Student: Which surface of the target does this antibody Fv cover?

The target, a putative bacterial inner membrane protein: MTTPCFRYQWDAAKALANRRKHGVSFDVAVGVFRDPLALTIADPAHSETEERWITLGVVPETGLLVVVHTWAEWSENEIDVRMISARRASRREQRDYEGGDL

The starting design: VH: QVQLVESGGGVVRPGRSLRLSCAASGFDIGDYDMNWVRQAPGKGLEWVAYIPPLAGKAYYRDSVKGRFTISRDDSKNTLYLQMNSLRTEDTAVYYCARSGPVSDDDDDNYNVMDVWGLGTTVTVSS VL: DIVMTQSPLSLSVTPGEPASISCRSSQSLLDKFGDEDLDWYLQKPGHSPQLLIYLASNRASGVPDRFSGSGSGTEYTLKISRVEAEDVGVYYCMQDLKHSLTFGQGTKLEIK

The two are predicted to dock like this:
Amino acid sequence: MTTPCFRYQWDAAKALANRRKHGVSFDVAVGVFRDPLALTIADPAHSETEERWITLGVVPETGLLVVVHTWAEWSENEIDVRMISARRASRREQRDYEGGDL
Amino acid sequence: QVQLVESGGGVVRPGRSLRLSCAASGFDIGDYDMNWVRQAPGKGLEWVAYIPPLAGKAYYRDSVKGRFTISRDDSKNTLYLQMNSLRTEDTAVYYCARSGPVSDDDDDNYNVMDVWGLGTTVTVSS
Amino acid sequence: DIVMTQSPLSLSVTPGEPASISCRSSQSLLDKFGDEDLDWYLQKPGHSPQLLIYLASNRASGVPDRFSGSGSGTEYTLKISRVEAEDVGVYYCMQDLKHSLTFGQGTKLEIK
């Protein structure tokens, strides 16, 4: 079995707004999906039109990030991820990551 | 202007339930940890629960675990506290408070309760 | 739970004189970032609490510079260099190192 191939996408205007609000680029934030200790849960505030997820993961040289995204299997080995928002984790969220549990 | 307004308090008998609401204006609660803190008559502050933004795991003081449920509806910009199996020792003014911001830079890794509501009173008596 | 102990529990001060409030924790509040996860709140009579000091020593926005915080490990102090009438209320320390947040008992400050 091979590791799934990830395809990352986002709206350019949302990415710019996110960088202005949070100081985090989506190009950097996709690094959370390479953290083997990343924690992911469903977002209970998701809209009726799409399923959203929250991933808490470490990006080297950037730190712990909180990323809101979608998750769709395009094919057996391909995962489409749409980035919705990204920000640095709070100290309380750091505790969740260190405890290995959301 | 940034504001939190609690509602839903009242007088109830032990064993009954109440649901508190906290409506936020002037900011998006989705960027903040949200807290409930209570104060019994003539007593000090006591933290009750908090819930991280974006569907994080909620945390409770031991004395309310299994009885109280904190929740948030970010689309309505509202925090809730469902209080079941109320006891006389739950009698207090209940405040909601935001902790944040949770964004920006390394200095924003620190959360503090910087905005508080006016409180809503819960009285549990027979 | 981390136990937070304040002293004194009550303080009566002549206007213009200094005041000092101590807070002791049952364990160190130093976090992995090198910060002291200790905050101070003031509750004025008839009002909601307000943030005063965060991370032991940083003044919140709008807080006068006569307020200062210090300390490390398990021992923390809030100082008011010259007490004014508007400083009356109950002062609380709080730890935010653990998910189970805890407040001190409160210190009531009054004017003589």

Tutor: Mainly an arginine-rich helix, from Arg91 to Glu98, along with neighbouring loops and strands and Lys21 on another helix. All structures and binding effects here are computed, not measured. Numbering is sequential along each chain; binder residues carry VH or VL, and all others are the target's.

Student: What is the expected binding outcome of VH S99E?

Tutor: Probably unchanged binding. In CDR-H3, the serine's hydrogen bond to target Arg92 becomes a salt bridge. However, VH Asn35 loses its hydrogen bond to that arginine, so the changes may cancel.

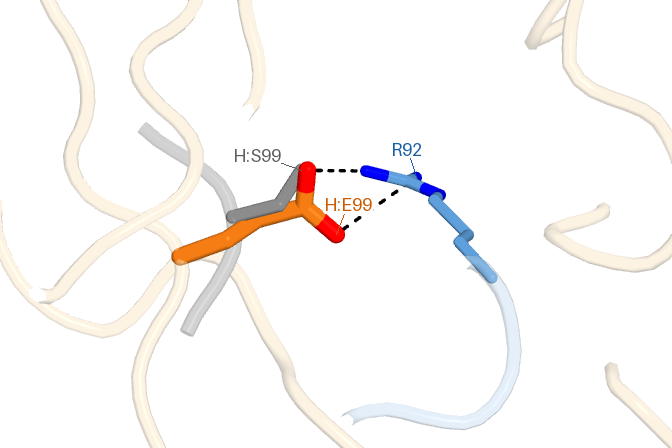
VH S99E beside target Arg92, with the old side chain gray, the new one orange and the target blue. Only one of the repeated predictions is pictured each time, with dashes for its possible hydrogen bonds; the discussion ignores those that don't recur across predictions.

Student: Is VH Y59N/N109E predicted to be a gain-of-affinity pair?

Tutor: No, predicted affinity is unchanged. In CDR-H2, VH Asn59 lacks the tyrosine's hydrogen bond to target Asp96. In CDR-H3, VH Glu109 rests against Arg88, giving up a backbone hydrogen bond with Arg91. A new bond from the VL Lys98 backbone to Arg95 may help compensate.

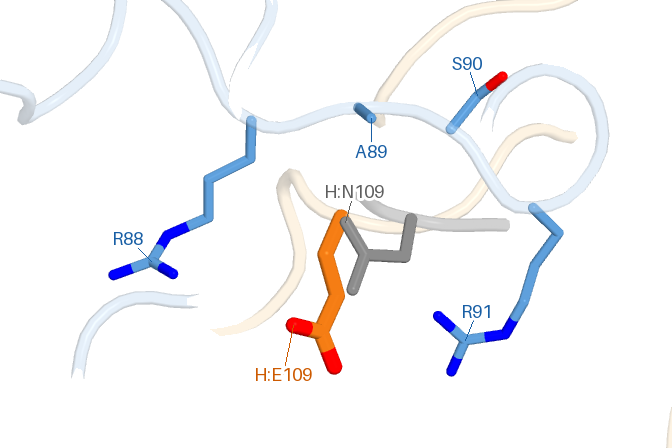
VH N109E with target Arg88, Ala89, Ser90 and Arg91.

Student: Assuming the VH P52L design were built, would it be expected to beat the running best at binding the target?

Tutor: Most likely yes, by a wide margin. The CDR-H2 proline makes no lasting contact, whereas leucine lies against target Arg92 and Glu93. Even charged side chains have nonpolar stems, which leucine plausibly covers. VH Asp33 also gains a hydrogen bond to Ser90, and VH Leu54 reaches Leu56 and Glu93. This becomes the running best.

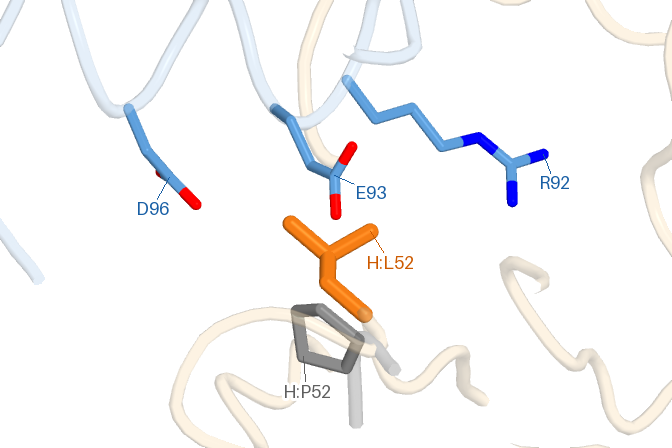
VH P52L with target Arg92, Glu93 and Asp96.

Student: What outcome is expected for VH K57M/Y59R?

Tutor: Probably unchanged binding. In CDR-H2, methionine settles against target Asp96, Asp101 and Leu102, which lysine only grazes. Arginine replaces the tyrosine's hydrogen bond with salt bridges to both aspartates. But VL His99 and VL Leu101 lose contact with Arg92, perhaps offsetting those gains.

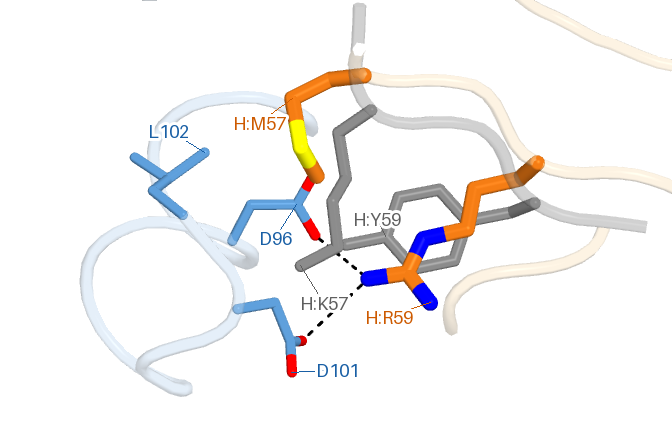
VH K57M/Y59R with target Asp96, Asp101 and Leu102.

Student: Does VH Y50S/P53D raise modelled affinity?

Tutor: No, it reduces predicted affinity. VH Tyr50 in CDR-H2 lies against target Arg92 and hydrogen-bonds to Arg95; serine hardly reaches Arg92. VH Pro53 fits against Arg87 and Glu93, while aspartate pairs with the first but brings like charge near the second. Either replacement could be responsible.

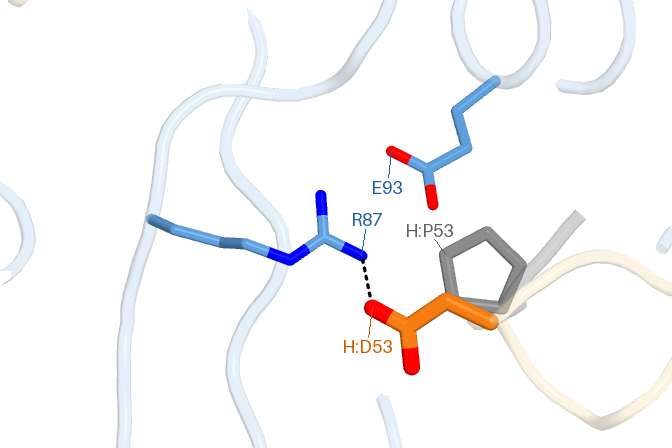
VH P53D with target Arg87 and Glu93.

Student: Would VH N109D/Y110Q, if built, be expected to beat the running best?

Tutor: Probably not; they'd be even. In CDR-H3, VH Asn109 hydrogen-bonds to target Ala89 and Arg91, and VH Tyr110 leans on Arg91. Both replacements merely brush that arginine. The contacts don't explain why this costs so little.

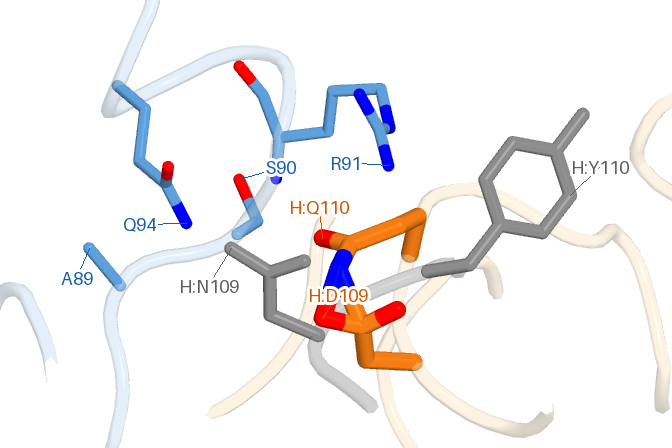
VH N109D/Y110Q with target Ala89, Ser90, Arg91 and Gln94.

Student: What is the expected outcome of VH K57N?

Tutor: Probably no change in binding. Where lysine scarcely meets the target, asparagine hydrogen-bonds to target Asp96 and the Asp101 backbone. These bonds may do little more than replace bonds to water.

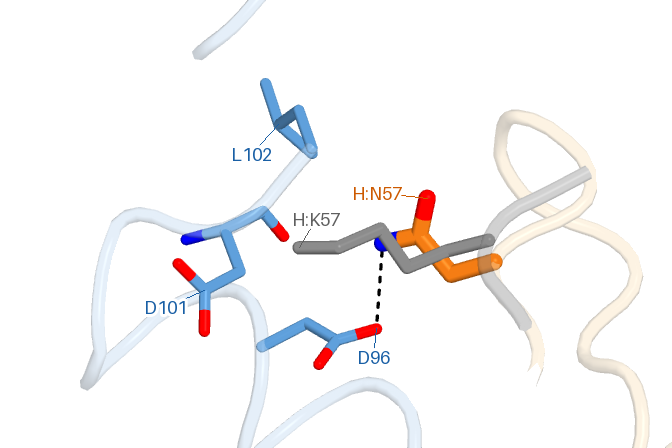
VH K57N with target Asp96, Asp101 and Leu102.

Student: Is VH D106L/N111Q predicted to be a gain-of-affinity pair?

Tutor: No, modelled affinity stays level. Both original CDR-H3 residues only skim the target. VH Leu106 bonds to Arg88 through its backbone, which needs no particular side chain, and VH Gln111 sits against Ser90. Meanwhile, VL Leu101 loses contact with Arg92.

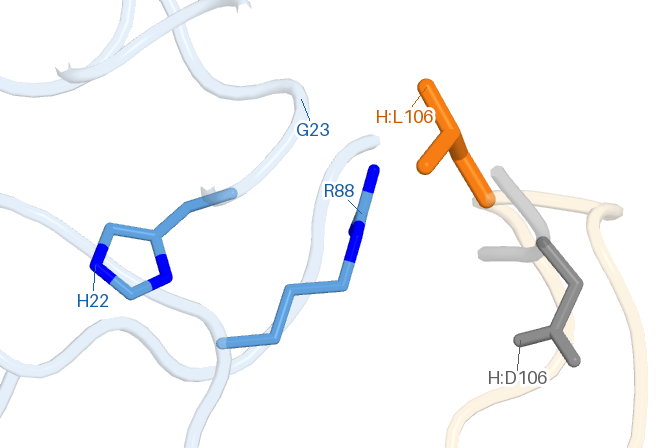
VH D106L with target His22, Gly23 and Arg88.

Student: If VH A55F/VL K98E were built, would it be predicted to bind better than the running best?

Tutor: Most likely, yes. In CDR-H2, alanine hardly reaches the target, while phenylalanine covers Ile41 and Ile54, nonpolar strand residues suited to an aromatic ring. In CDR-L3, VL Glu98 loses the lysine's backbone hydrogen bond to Arg95. Burying the ring is a plausible cause, but neither replacement appears alone. Both carry forward.

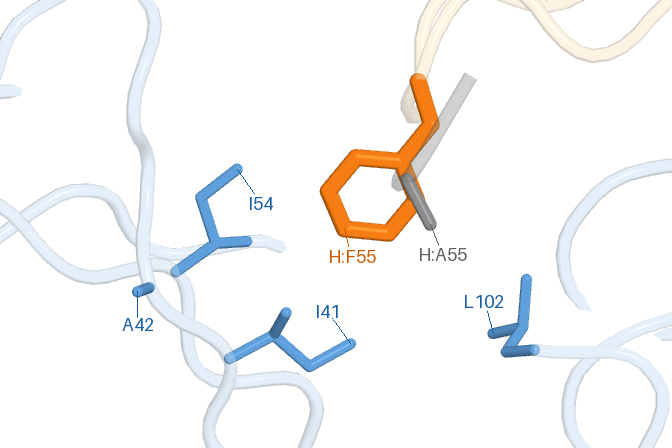
VH A55F with target Ile41, Ala42, Ile54 and Leu102.

Student: What is the expected outcome of VL F33Q?

Tutor: Probably unchanged binding. The CDR-L1 phenylalanine lies across target Arg91 and Gln94. Glutamine gives that up for a hydrogen bond to target Glu98, and VH Asn109 loses its bonds to Ala89 and Arg91. It looks like an even trade overall.

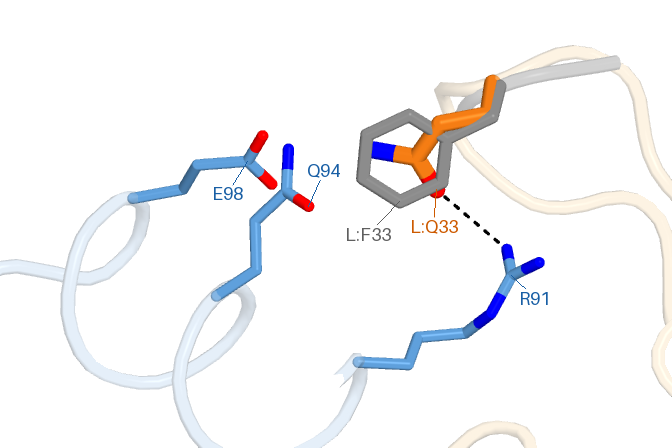
VL F33Q with target Arg91, Gln94 and Glu98.

Student: Is VH N111Y predicted to be a gain-of-affinity replacement?

Tutor: No, computed affinity falls. Tyrosine presses on target Ser90, which asparagine only grazes, while VH Asp31 loses His22 and VH Leu54 loses Leu102 and its backbone bond to Glu93. The bulky ring may nudge other loops out of position.

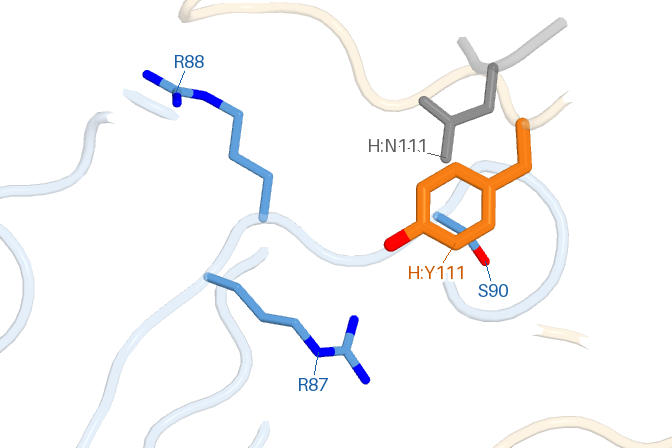
VH N111Y with target Arg87, Arg88 and Ser90.

Student: Would a VH P53E design be expected to beat the running best?

Tutor: Probably not; it would fall short. Like aspartate here, glutamate trades the proline's packing for a salt bridge to target Arg87, close to the negative Glu93. Contacts with Lys21 and His22 also disappear. Repulsion, or losing proline's rigidity, would fit both acidic designs.

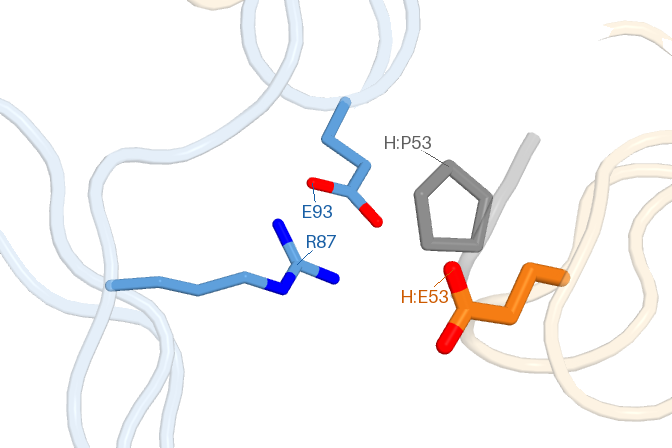
VH P53E with target Arg87 and Glu93.

Student: What is the expected binding outcome of VH L52V/L54Y?

Tutor: Probably about the same binding. VH Val52 keeps the leucine's packing against target Arg92 and Glu93. VH Tyr54 meets Ile54 and Val66, where leucine meets Leu56, Glu93 and Leu102. One nonpolar contact apparently stands in for another.

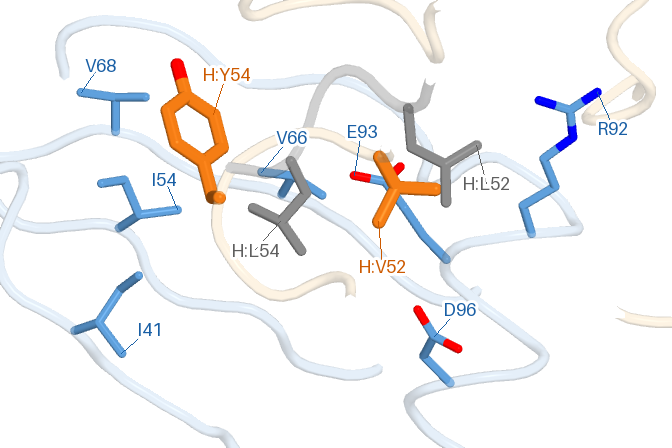
VH L52V/L54Y with target residues including Ile54, Val66, Arg92 and Glu93.

Student: Does VL F33Y raise computed affinity?

Tutor: Yes, predicted affinity improves. Tyrosine keeps the ring against target Arg91 and Gln94 and adds packing and a hydrogen bond with target Glu98. It seems to combine what phenylalanine and glutamine offer separately, and it joins the running best.

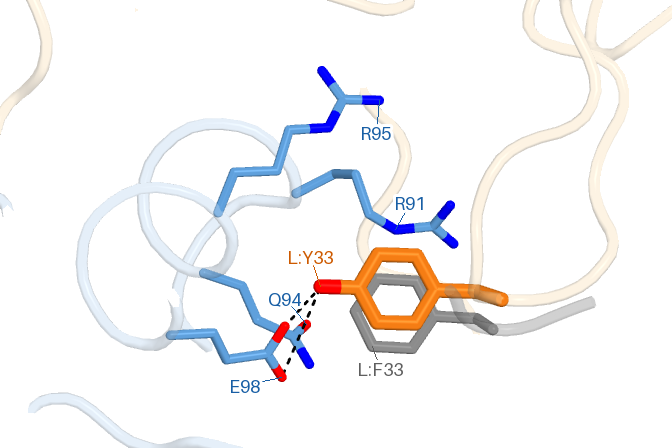
VL F33Y with target Arg91, Gln94, Arg95 and Glu98.

Student: Assuming VH D33T were built, would it be expected to come out ahead?

Tutor: Probably not; it would fall far short. The CDR-H1 aspartate forms a salt bridge with target Arg92 and a hydrogen bond to Ser90. Threonine keeps only the packing against Arg92, and salt bridges to Lys21 vanish too. The charge likely anchors this loop, despite Glu93 nearby.

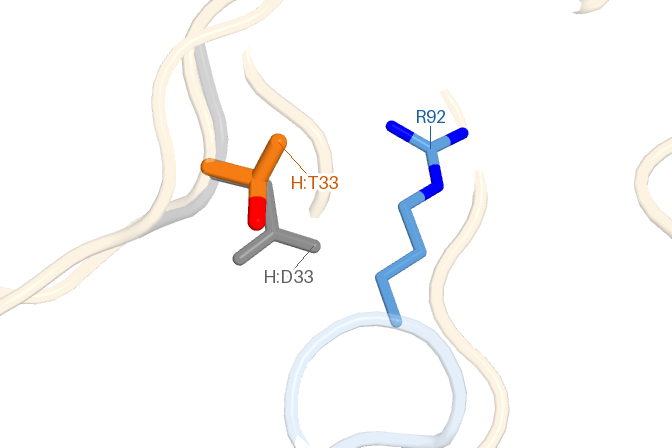
VH D33T with target Arg92, the old binder laid onto the new pose.

Student: What outcome is expected for VH N111L?

Tutor: Probably diminished binding. Leucine makes fuller contact with target Ser90 than asparagine does, but VH Asp33 loses its hydrogen bond to that serine and VH Asn35 its bond to Arg92. Like tyrosine, it may bring too much nonpolar bulk into a polar network that tolerates glutamine.

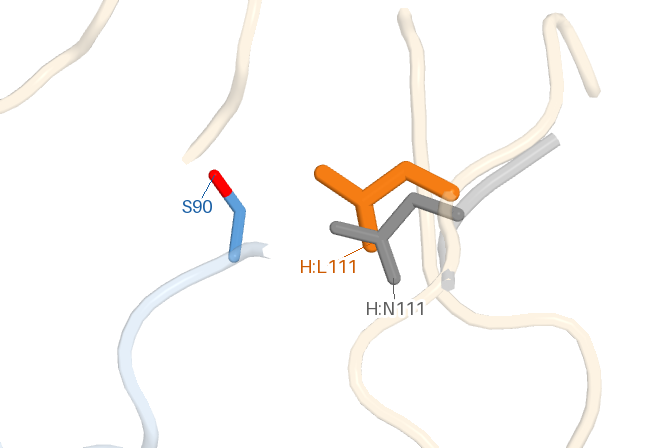
VH N111L with target Ser90.

Student: Is VL L97Y expected to be a gain-of-affinity replacement?

Tutor: No, affinity is predicted to hold steady. Either residue at this CDR-L3 position hydrogen-bonds to target Arg95 through its backbone, so the side chain probably matters little.

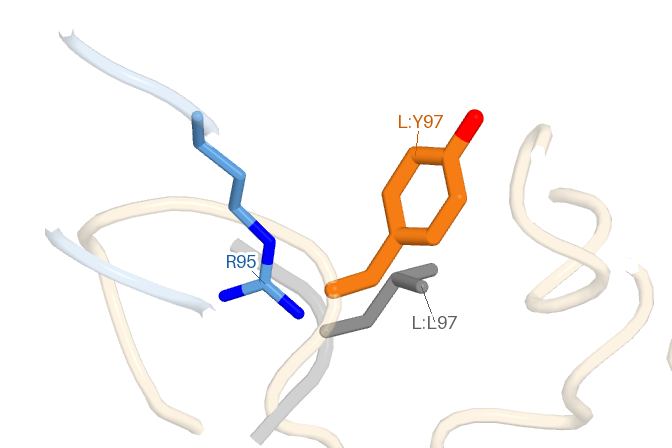
VL L97Y with target Arg95.

Student: Which design is best overall?

Tutor: The one with VH P52L/A55F and VL F33Y/K98E. It is predicted to bind far better than the start, with moderate confidence in the modelled interface.

Its sequence: VH: QVQLVESGGGVVRPGRSLRLSCAASGFDIGDYDMNWVRQAPGKGLEWVAYILPLFGKAYYRDSVKGRFTISRDDSKNTLYLQMNSLRTEDTAVYYCARSGPVSDDDDDNYNVMDVWGLGTTVTVSS VL: DIVMTQSPLSLSVTPGEPASISCRSSQSLLDKYGDEDLDWYLQKPGHSPQLLIYLASNRASGVPDRFSGSGSGTEYTLKISRVEAEDVGVYYCMQDLEHSLTFGQGTKLEIK

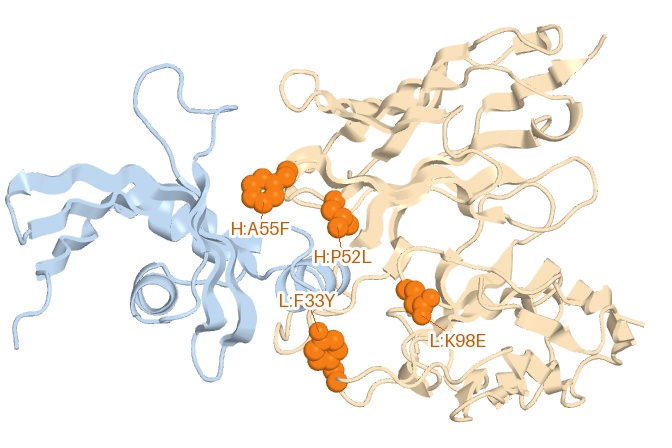
The final complex, target pale blue and binder pale orange, with side chains that differ from the start as orange spheres.

Student: So what does this target want from a binder?

Tutor: The predictions favor acidic side chains facing the helix's arginines. The clearest case is VH Asp33 at target Arg92. VL Asp31 and VL Asp35 pair with Arg91, and VL Asp96 with Arg92 and Arg95, though no design varies them.

Around those charges, they favor close packing: an aliphatic residue such as leucine at VH 52, proline at VH 53, probably an aromatic ring at VH 55 over the nonpolar strands, and tyrosine at VL 33, offering both a ring and a hydrogen bond.

They argue against removing the VH 33 charge, placing an acid at VH 53 beside target Glu93, or putting a bulky hydrophobic residue at VH 111. Extra polar contacts at VH 57, VH 59 or VH 99 bring no predicted gain, so judge each new contact alongside whatever it displaces.